# Fitting a minibinder to an Aspergillus BTB domain protein

The target is a BTB domain-containing protein from Aspergillus, and the sequence here may be just one domain of it.

Target sequence: MDHPTHTIDPEGDVIIVLSNANSPFAPDDHEDTTMKKIPGSDSKSEPSDHGEDQHREKRPRLVGEQPSGTPTEDGHLSETPDEKCFRIQVSGRHLILASPVFSKMLTGTWKESTTYQSKGSVEITAEDWDIEAFLILLRAIHAQQSQIPRKLSHEMLAKVAVLINYYDCKDTMSILTEVWINGLNEEIPQTCSREVLLWVWVSQSFKLPSQFKTSTSNIMTYCDGLVTNRGLPIDLRTIKSMNVRRRSAIEKILDRLHNALEELLSGDRGCNFECRSMAYGALTLEMNSANLLSSTLVAPFQGLSYKSLLEKIESFHSPDWDHHQKYNYRSCRLRSLKSLAGTWDSYIEGVDIERLDPDFKKTSLFGFLAKS

Its site spans helices, strands and loops, mixing nonpolar and aromatic residues such as Val101, Met105, Trp110 and Tyr166 with charged ones such as Lys104, Glu127 and Asp128.

The starting minibinder, 66 residues long: RRRAQFSFDDMLRAYRRLWRRHPALGNRFRAAILRGDDDDDDIDALYRKGQRALDALDDDDDDDLF

Structure prediction before any mutation:
Amino acid sequence: MDHPTHTIDPEGDVIIVLSNANSPFAPDDHEDTTMKKIPGSDSKSEPSDHGEDQHREKRPRLVGEQPSGTPTEDGHLSETPDEKCFRIQVSGRHLILASPVFSKMLTGTWKESTTYQSKGSVEITAEDWDIEAFLILLRAIHAQQSQIPRKLSHEMLAKVAVLINYYDCKDTMSILTEVWINGLNEEIPQTCSREVLLWVWVSQSFKLPSQFKTSTSNIMTYCDGLVTNRGLPIDLRTIKSMNVRRRSAIEKILDRLHNALEELLSGDRGCNFECRSMAYGALTLEMNSANLLSSTLVAPFQGLSYKSLLEKIESFHSPDWDHHQKYNYRSCRLRSLKSLAGTWDSYIEGVDIERLDPDFKKTSLFGFLAKS
Amino acid sequence: RRRAQFSFDDMLRAYRRLWRRHPALGNRFRAAILRGDDDDDDIDALYRKGQRALDALDDDDDDDLF
């Protein structure tokens, strides 16, 4: 065993080799342009960040000797796999007790299991984890609670939640997670941002119905495009429900505006020709100036959020309805363009986590009968 | 396959790529691995199912939920 970079148990018989540590967590842009294929293009160039970003295989590119920048000379610096590689010495017995995933890996019939059982030690791998979150998990598994923070930031809690889910150690972590949740004081931002999506994940993971409803409501209300999971293990039914509900809420408002135009054309709304003409012209001009008449405004309404649609309607300028100034015409119900657009809640109601039932399919009775 | 036949790390790494793109499917495959270690045919079927799910995500075929 080479020397560890971190020692949780000095007598530990397992080394966890964490490679590519601290990879981006729930990145803002999911365009993994990851490209499926590096290959790209390139040619050559650089690196760096980017100028050219497309054709380059980056990491491995350093293959070349170093450019160096600099010193250059000399170096035969070997290019080890990312400098974020950690070797963590841990106790196999503690891993087995705390985690069904580690238990299967160390006591099953797999290659790692056989090595561990025959040699009394083994190296196992992990990838991409935040090293600080991973050490929190491992210290908790080894009962080293004096070395674990009693309060975590929301982001660190989201990272630890991913690890708890991946290694299936909810029971081992249950009391610590209660402490961390009870110490969480942050409010859920009224935005469609990465932070709010982390709240969807945390609230799903720890079954926090109020926070789940608020965070999903904020996502649906403020997002101006399709919602994605950003690599978080959020239930796909939650993501689909948010995208469907956002689309439906925007469609209802747009349909109301177009129905108002049709009612004015048909004479079903407005008290006379002049009233209908002014209302129709004003509503059409305001919708056009707000870009609500474009033929490209179709689902999934890229660039338009529920909130921004309401703000556009709130800013509609109603002309002076002079023909209603006559003494006898107070009964006309067309008082403003906003009255034509209807009244809408300022937010889309959030998703009820209890309504998402992953085990909805028919069950035992039919499965039992089909089997017998 | 290569010379490392059915390392648990290798299997978990393959499904981790699925998990990053389709977490619900990844969680189901991880649960299947934890329940079953029956014989080679079952493991091969799980591996192929995971690979088809990854391929379908690239084609958007399996994602009918959207």
């Amino acid at each position: 065993m080479d020397h560890p970079t971190h020692t949780i148990d000095p007598e530990g018989d397992v080394i966890i080799v964490l490679s590519n540590a601290n990879s981006p967590f729930a990145p803002d842009d999911h365009e993994d342009t990851t490209m499926k294929k590096i290959p790209g293009s390139d040619s050559k160039s650089e690196p760096s960040d980017h100028g050219e970003d497309q054709h380059r295989e980056k990491r491995p590119r350093l293959v070349g000797e170093q450019p160096s920048g600099t010193p250059t000379e000399d170096g035969h610096l070997s290019e080890t796999p990312d400098e974020k590689c950690f070797r963590i010495q841990v106790s196999g017995r503690h891993l087995i007790l705390a985690s069904p995933v580690f238990s299967k890996m160390l006591t099953g019939t797999w290659k790692e299991s056989t090595t561990y059982q025959s040699k009394g030690s083994v190296e196992i791998t992990a990838e991409d984890w935040d090293i600080e979150a991973f050490l929190i998990l491992l210290r908790a598994i080894h009962a080293q609670q004096s070395q674990i923070p009693r309060k975590l930031s929301h982001e660190m809690l989201a990272k630890v939640a991913v690890l708890i889910n991946y290694y299936d150690c909810k029971d081992t972590m249950s009391i610590l997670t209660e402490v961390w949740i009870n110490g969480l004081n942050e409010e859920i931002p009224q935005t469609c941002s990465r932070e709010v999506l982390l709240w969807v994940w945390v609230s799903q993971s720890f079954k926090l119905p109020s926070q789940f409803k608020t965070s999903t409501s904020n996502i649906m209300t403020y997002c101006d495009g399709l919602v994605t999971n950003r690599g978080l293990p959020i239930d796909l039914r939650t993501i689909k429900s948010m995208n469907v509900r956002r689309r439906s809420a925007i469609e209802k408002i747009l349909d109301r505006l177009h129905n108002a135009l049709e009612e004015l054309l048909s004479g079903d709304r407005g008290c006379n020709f002049e009233c209908r003409s002014m209302a129709y012209g004003a509503l059409t001009l305001e919708m056009n100036s707000a870009n609500l008449l474009s033929s490209t405004l179709v689902a999934p309404f890229q660039g338009l959020s529920y909130k921004s649609l309401l703000e556009k309607i709130e800013s509609f300028h109603s002309p002076d309805w002079d023909h209603h100034q006559k003494y006898n015409y107070r009964s006309c119900r067309l008082r403003s363009l906003k009255s034509l657009a209807g009244t809408w809640d300022s937010y889309i109601e959030g998703v009820d986590i209890e309504r998402l039932d992953p085990d909805f399919k028919k069950t035992s009775l039919f499965g039992f009968l089909a089997k017998s | 396959r290569r010379r490392a036949q059915f390392s648990f790390d290798d299997m978990l790494r393959a499904y981790r790529r699925l998990w990053r793109r389709h977490p619900a499917l990844g969680n189901r495959f991880r649960a299947a691995i934890l329940r079953g270690d029956d014989d080679d045919d079952d493991i091969d079927a799980l591996y192929r199912k995971g690979q088809r799910a990854l391929d379908a995500l690239d084609d958007d075929d399996d994602d009918d939920l959207f």

All structures and outcomes below are a computer model's view of the interface, not laboratory measurements. Each trial makes replacements in the current lead, the best binder so far. At first that is the starting design, which cannot be placed on the target with confidence.

## Trial 1

Would the binder lose grip with lysine in place of Leu12, isoleucine in place of Leu34 and valine in place of Phe66?

Prediction: No, its grip stays about the same, and the starting design remains the current lead.

In the binder's first helix, Lys12 hydrogen-bonds to target Thr125 and forms a salt bridge with Glu127. In its second helix, Ile34 rests on target Pro100, while Val66 in the tail finds no lasting partner. These plausible contacts bring no overall gain.

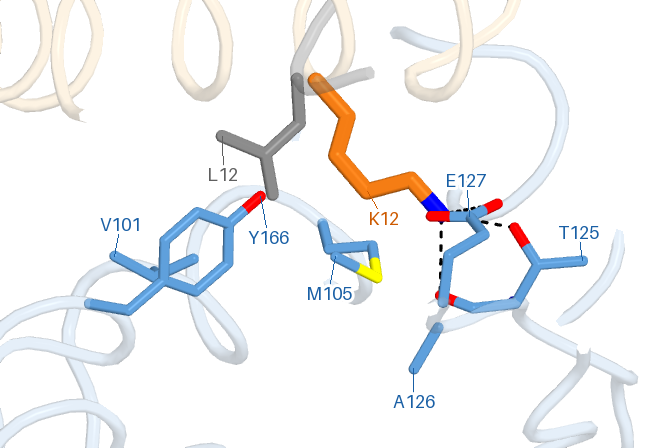
Lysine (orange) in place of binder Leu12 (gray), with target residues including Thr125, Glu127 and Tyr166 in blue. Each close-up shows one of several predicted models, with close polar atoms joined by dashes; some don't hold up in repeat predictions, and the text doesn't count them.

## Trial 2

Do lysine in place of Arg16 and arginine in place of Asp58 give the target a stronger partner?

Prediction: Yes, a far stronger one. Both replacements enter the current lead.

The binder now has a defined position. Its Lys16, in the first helix, forms a salt bridge with target Asp128, hydrogen-bonds to the Glu127 backbone and lies against Trp129 and Tyr166. Lysine suits such a spot, offering a charged tip to the acid and a hydrocarbon stem to the rings. Binder Arg58, in the third helix, makes no stable contact, so Lys16 is the likelier cause, though the two are not tested separately.

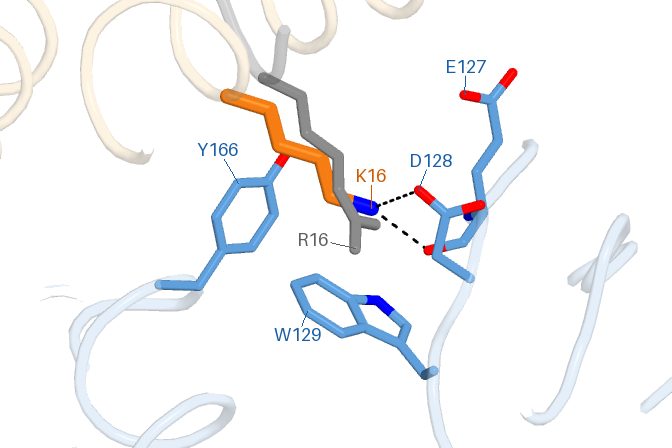
Lysine in place of binder Arg16, with target Glu127, Asp128, Trp129 and Tyr166.

## Trial 3

Briefly, what do arginine in place of Lys16 and alanine in place of Leu34 do to binding?

Prediction: They impair it greatly, and neither is kept.

The binder again lacks a reliable placement. Arginine preserves the charge, but its broad tip may fit poorly where lysine sat. Alanine is probably too short to reproduce Leu34's packing against target Pro100, Val101 and Lys104. Either change could be responsible.

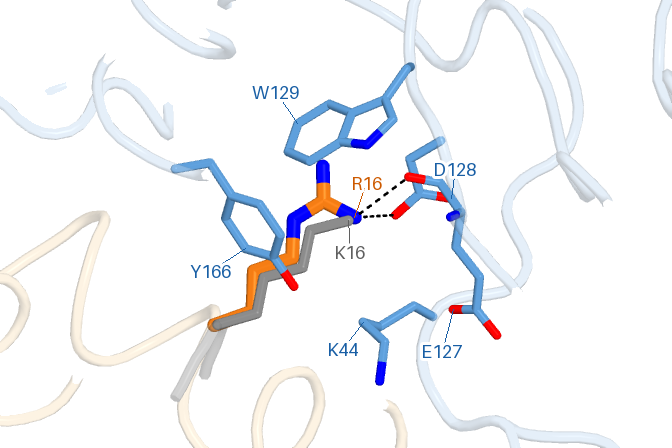
Arginine in place of binder Lys16, with target residues including Asp128, Trp129 and Tyr166.

## Trial 4

Do alanine in place of Ser7 and histidine in place of Lys16 raise binding?

Prediction: They don't; they lower it. The current lead stands.

Binder Ser7, in the opening loop, hydrogen-bonds to target Glu112, which alanine only brushes. His16 still lies against target Trp129 and Tyr166 but loses lysine's salt bridge and hydrogen bond. The binder shifts, and new contacts, including a salt bridge from its Arg30 to target Asp168, apparently fail to compensate.

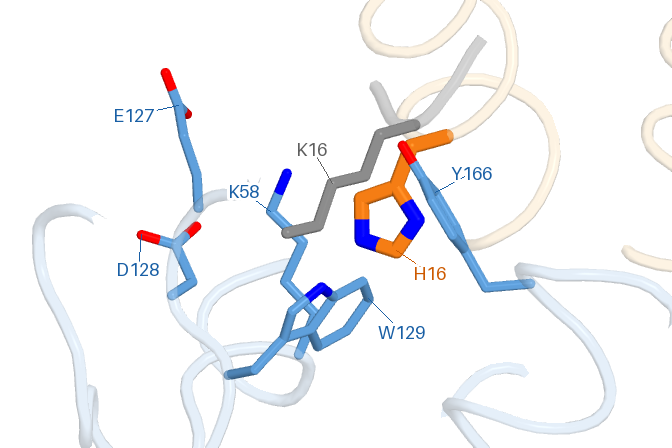
Histidine in place of binder Lys16, with target residues including Glu127, Asp128, Trp129 and Tyr166.

## Trial 5

If we put alanine in place of Ser7 and tyrosine in place of Arg30, do we lose affinity?

Prediction: Yes, affinity falls sharply, so the pair is dropped.

In the current lead, Arg30 reaches from the second helix to lie against target Val101 and Asp168 and hydrogen-bond to the Asn165 backbone. A rigid tyrosine may be unable to do both jobs. The variant has no trustworthy placement, however, and losing the Ser7 hydroxyl may contribute.

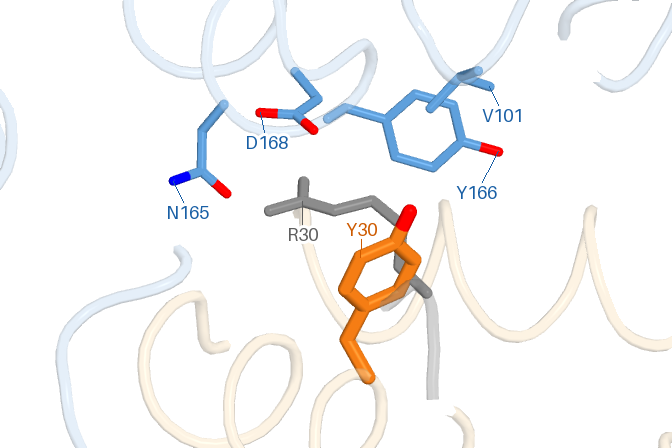
Tyrosine in place of binder Arg30, laid onto the earlier design's pose, with target Val101, Asn165, Tyr166 and Asp168.

## Trial 6

What is the expected effect of tyrosine in place of His22 and aspartate in place of Leu65?

Prediction: They are expected to diminish binding, and are not carried forward.

Binder His22, in the loop after the first helix, rests on target Leu236, and the tail's Leu65 rests on target Lys240. Neither newcomer holds a contact. Elsewhere, binder Leu12 leaves target Met105 and binder Trp19 loses its hydrogen bond to target Asn165, suggesting that loop changes can unsettle the helices' contacts.

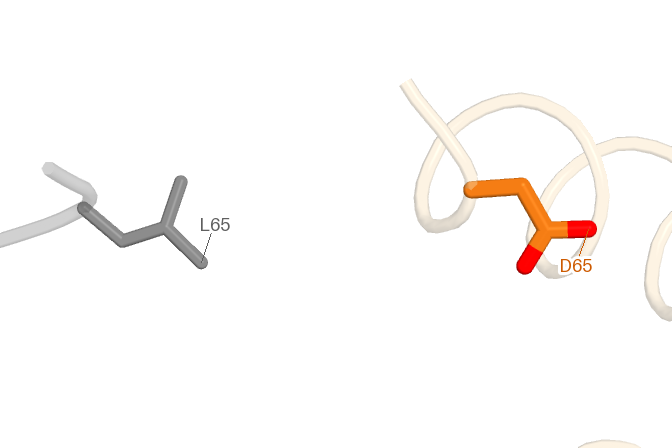
Aspartate in place of binder Leu65, with the old binder laid onto the new pose and no target residue near enough to draw.

## Trial 7

Would the binder lose grip with glutamine in place of Ala4, asparagine in place of Lys16 and tyrosine in place of Asp62?

Prediction: Yes, its grip loosens. The current lead is unchanged.

Short, neutral Asn16 touches only target Tyr166, giving up lysine's links to Glu127, Asp128 and Trp129. In the binder's opening loop, Gln4 merely grazes target Thr109, where alanine made a backbone hydrogen bond. Position 62 stays unengaged. The losses at 16 echo those with histidine and plausibly explain part of the decline.

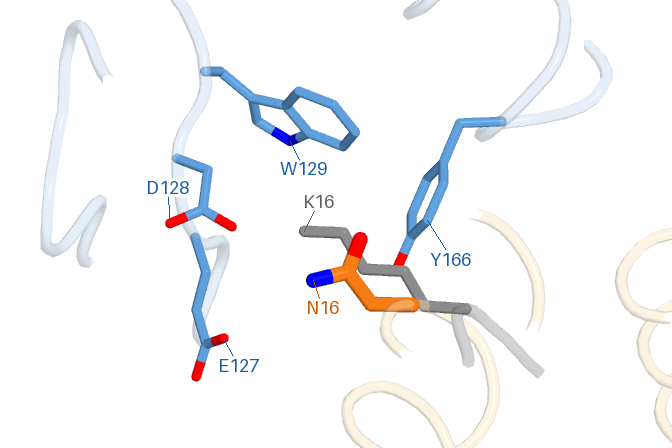
Asparagine in place of binder Lys16, with target Glu127, Asp128, Trp129 and Tyr166.

## Trial 8

Do proline in place of Phe8 and glutamine in place of Leu34 give the target a stronger partner?

Prediction: No, a far weaker one, which is set aside.

Binder Phe8, early in the first helix, nestles against target Lys104, Met105 and Trp110, while its backbone hydrogen-bonds to Glu112. Proline lacks both the aromatic ring and a backbone NH, and retains only Trp110. Polar Gln34 keeps target Pro100 but loses Val101 and Lys104. The binder shifts and its opening loop sheds contacts, consistent with damage to a shared hydrophobic anchor.

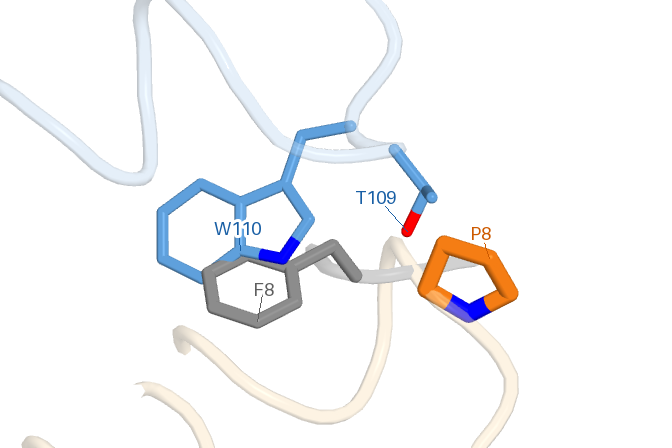
Proline in place of binder Phe8, with the old binder laid onto the new pose, beside target Thr109 and Trp110.

## Trial 9

In short, how does binding respond to lysine in place of Arg13, alanine in place of Arg30 and threonine in place of Gly36?

Prediction: It is severely impaired, and all three are discarded.

No dependable pose remains, so only the old contacts offer clues. Binder Arg13 forms a salt bridge with target Glu127, Arg30 spans a distance alanine cannot, and the Gly36 backbone hydrogen-bonds to target Lys104 from a loop that branched threonine might distort. Their individual costs are unknown.

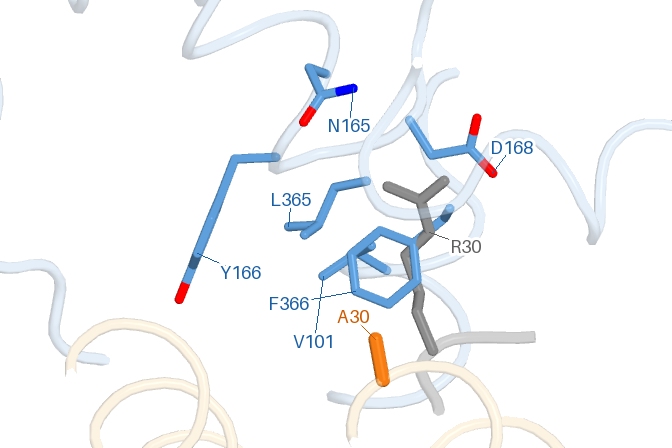
Alanine in place of binder Arg30, with target residues including Val101, Asn165 and Asp168.

## Trial 10

Do histidine in place of Leu12 and isoleucine in place of Arg21 raise binding?

Prediction: They don't; they lower it a great deal. Neither is retained.

Binder Leu12 sits against the nonpolar target residues Val101 and Met105. Histidine abandons both and engages only Tyr166, while the binder shifts and its Phe8 leaves target Lys104. Position 21, at the end of the first helix, hardly reaches the target either way, making the lost leucine the likelier cause.

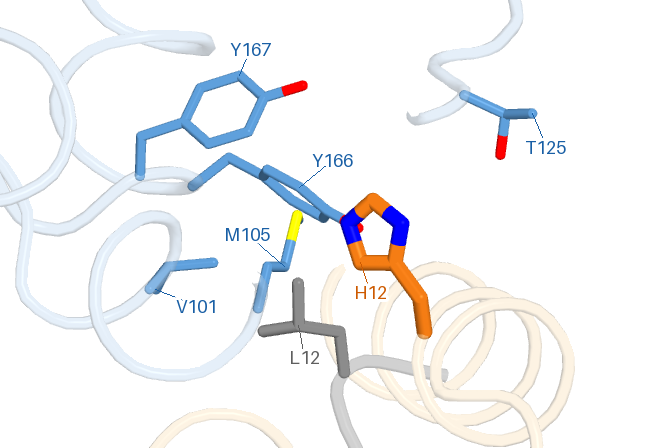
Histidine in place of binder Leu12, with target residues including Val101, Met105 and Tyr166.

## Trial 11

If we put aspartate in place of His22 and glycine in place of Asp37, do we lose affinity?

Prediction: No, we gain it. Both replacements join the current lead.

Asp22 preserves the contact with target Leu236 that tyrosine lost. Gly37 skims target Thr109 and Trp110, where aspartate had no stable contact. The binder's Leu34 backbone gains a hydrogen bond to target Lys104, although its Ala4 loses one to target Thr109. Glycine may let its loop settle closer, but neither replacement can claim the gain alone.

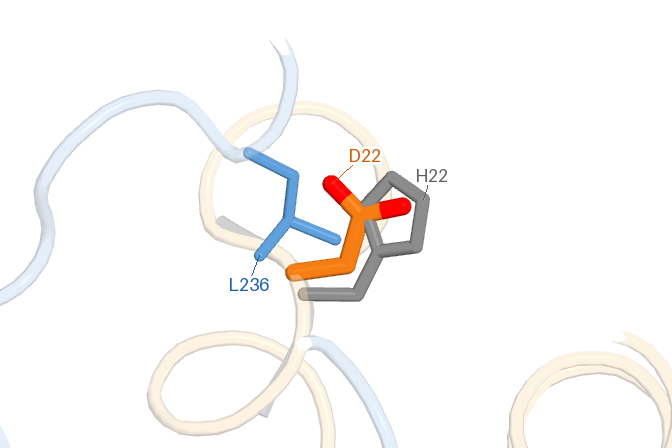
Aspartate in place of binder His22, with target Leu236.

## Trial 12

What effect should we expect from glycine in place of Trp19 and serine in place of Asp61?

Prediction: Binding is expected to diminish greatly, so the current lead stays.

Binder Trp19, in the first helix, covers target Val162, Asn165, Tyr166 and Pro233 and hydrogen-bonds to Asn165. Glycine does none of this and may also destabilize the helix. The binder moves, and its Asp22 leaves target Leu236. Position 61 has no lasting contact before or after, which points toward position 19.

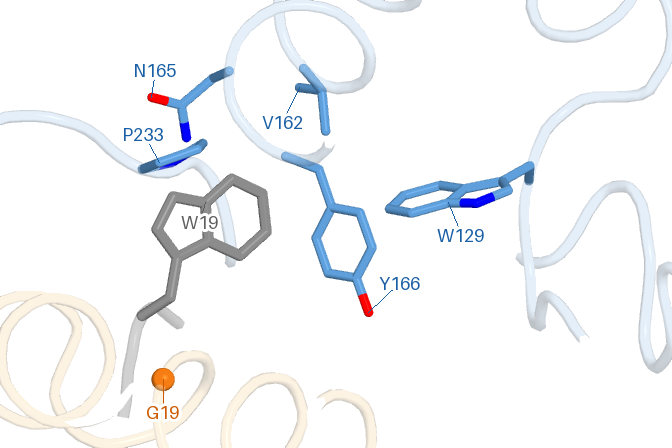
Glycine in place of binder Trp19, with target residues including Val162, Asn165, Tyr166 and Pro233.

## Trial 13

Would the binder lose grip with lysine in place of Arg17 and aspartate in place of Ala56?

Prediction: No, its grip is about the same, and the variant is not adopted.

These positions, in the binder's first and third helices, make no persistent target contact with either side chain. That probably explains their tolerance.

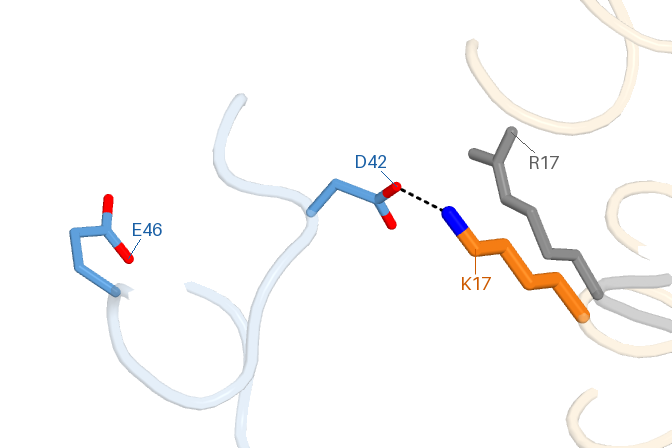
Lysine in place of binder Arg17, with target Asp42 and Glu46.

## Trial 14

Do leucine in place of Phe8, leucine in place of Asn27 and glutamate in place of Leu34 make a stronger partner?

Prediction: No, a much weaker one. None is kept.

Leu8 holds target Met105 and Trp110 but no longer reaches Lys104. Glu34 loses target Pro100 and brings negative charge near Asp168, probably causing repulsion. Binder position 27 only grazes target Asn165 in either form. The pose changes, and binder Gly36 loses its hydrogen bond to target Lys104.

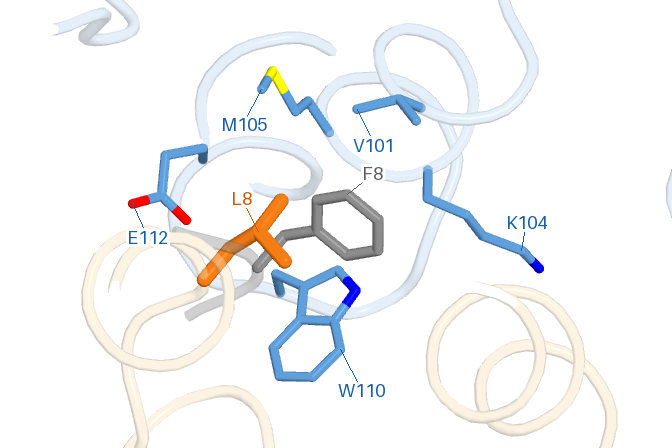
Leucine in place of binder Phe8, with target residues including Lys104, Met105, Trp110 and Glu112.

## Trial 15

Briefly, what do lysine in place of Arg17, glutamine in place of Trp19 and tyrosine in place of Phe66 do to binding?

Prediction: They improve it, and all three enter the current lead.

Gln19 gives up tryptophan's packing but, unlike glycine, keeps the hydrogen bond to target Asn165 and suits a helix. Lys17 remains unengaged, and Tyr66 lightly touches target Leu226, Leu236 and Ile239.

Other contacts rearrange. Binder Tyr15 and Arg20 gain hydrogen bonds to target Asn165 and Asn229 respectively, binder Leu12 trades packing on target Val101 for Tyr166, and binder Asp9 loses some hydrogen bonding. A slimmer residue at 19 may let the helix reseat, though the tail could also help.

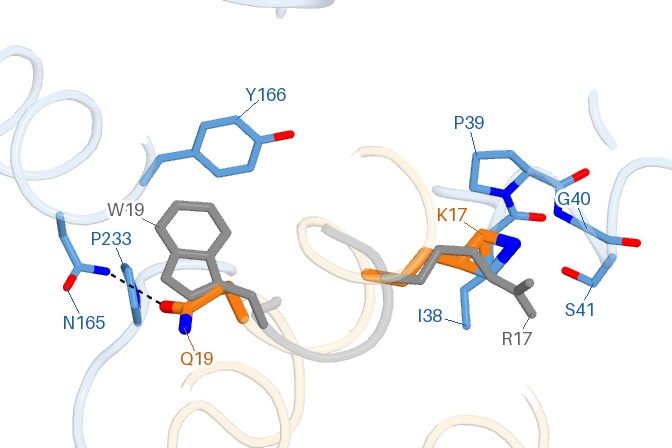
Glutamine in place of binder Trp19 and lysine in place of Arg17, with target residues including Asn165, Tyr166 and Pro233.

## Trial 16

Do tyrosine in place of Arg21 and serine in place of Ala24 raise binding?

Prediction: They don't; they lower it, and both are dropped.

Binder position 21 only brushes target Leu236 before and after, and position 24, in the second helix, stays unengaged. Binder Asp9 even regains a backbone hydrogen bond to target Glu112. The contacts do not explain this decline.

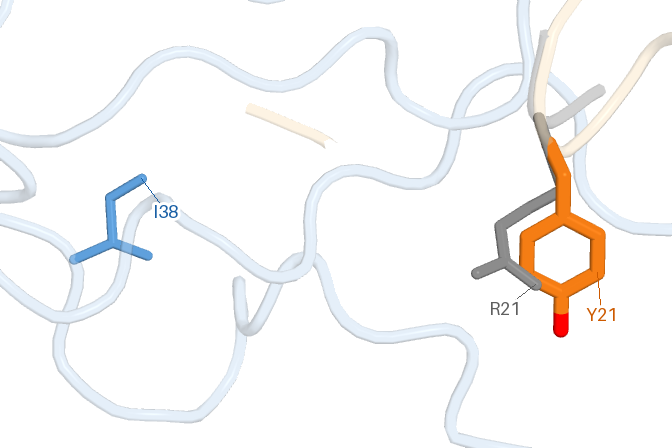
Tyrosine in place of binder Arg21, with target Ile38.

## What this target wants

The best design comes from trial 15. It has a confidently modelled interface and is predicted to bind far better than the start, carrying Lys16, Lys17, Gln19, Asp22, Gly37, Arg58 and Tyr66.

Final sequence: RRRAQFSFDDMLRAYKKLQRRDPALGNRFRAAILRGGDDDDDIDALYRKGQRALDALRDDDDDDLY

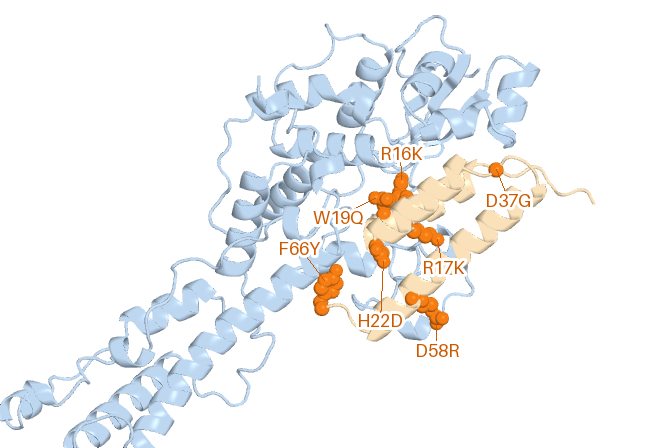
The whole final complex, with the target pale blue, the binder pale orange and side chains that differ from the start as orange spheres.

The predictions favor an interface built on the binder's first helix: an aromatic Phe8 against target Lys104, Met105 and Trp110, a nonpolar Leu12 against target Met105, and Lys16 linking target Asp128 with the nearby rings. Position 19 appears to need a side chain that hydrogen-bonds to target Asn165 more than it needs bulk.

Around that core, they favor keeping binder Arg13 opposite target Glu127, a long Arg30 reaching target Asn165 and a hydrophobic Leu34 on target Pro100. In the binder's loops, they favor Ser7, a compact Asp22, and glycines at 36 and 37, whose backbones bond to the target.

They disfavor variants with arginine, histidine or asparagine at 16, proline or leucine at 8, histidine at 12, glycine at 19, tyrosine at 22, alanine or tyrosine at 30, and a small, polar or acidic residue at 34. Because these replacements all came with others, the warnings are firmest where the pattern repeats, at binder positions 16, 30 and 34.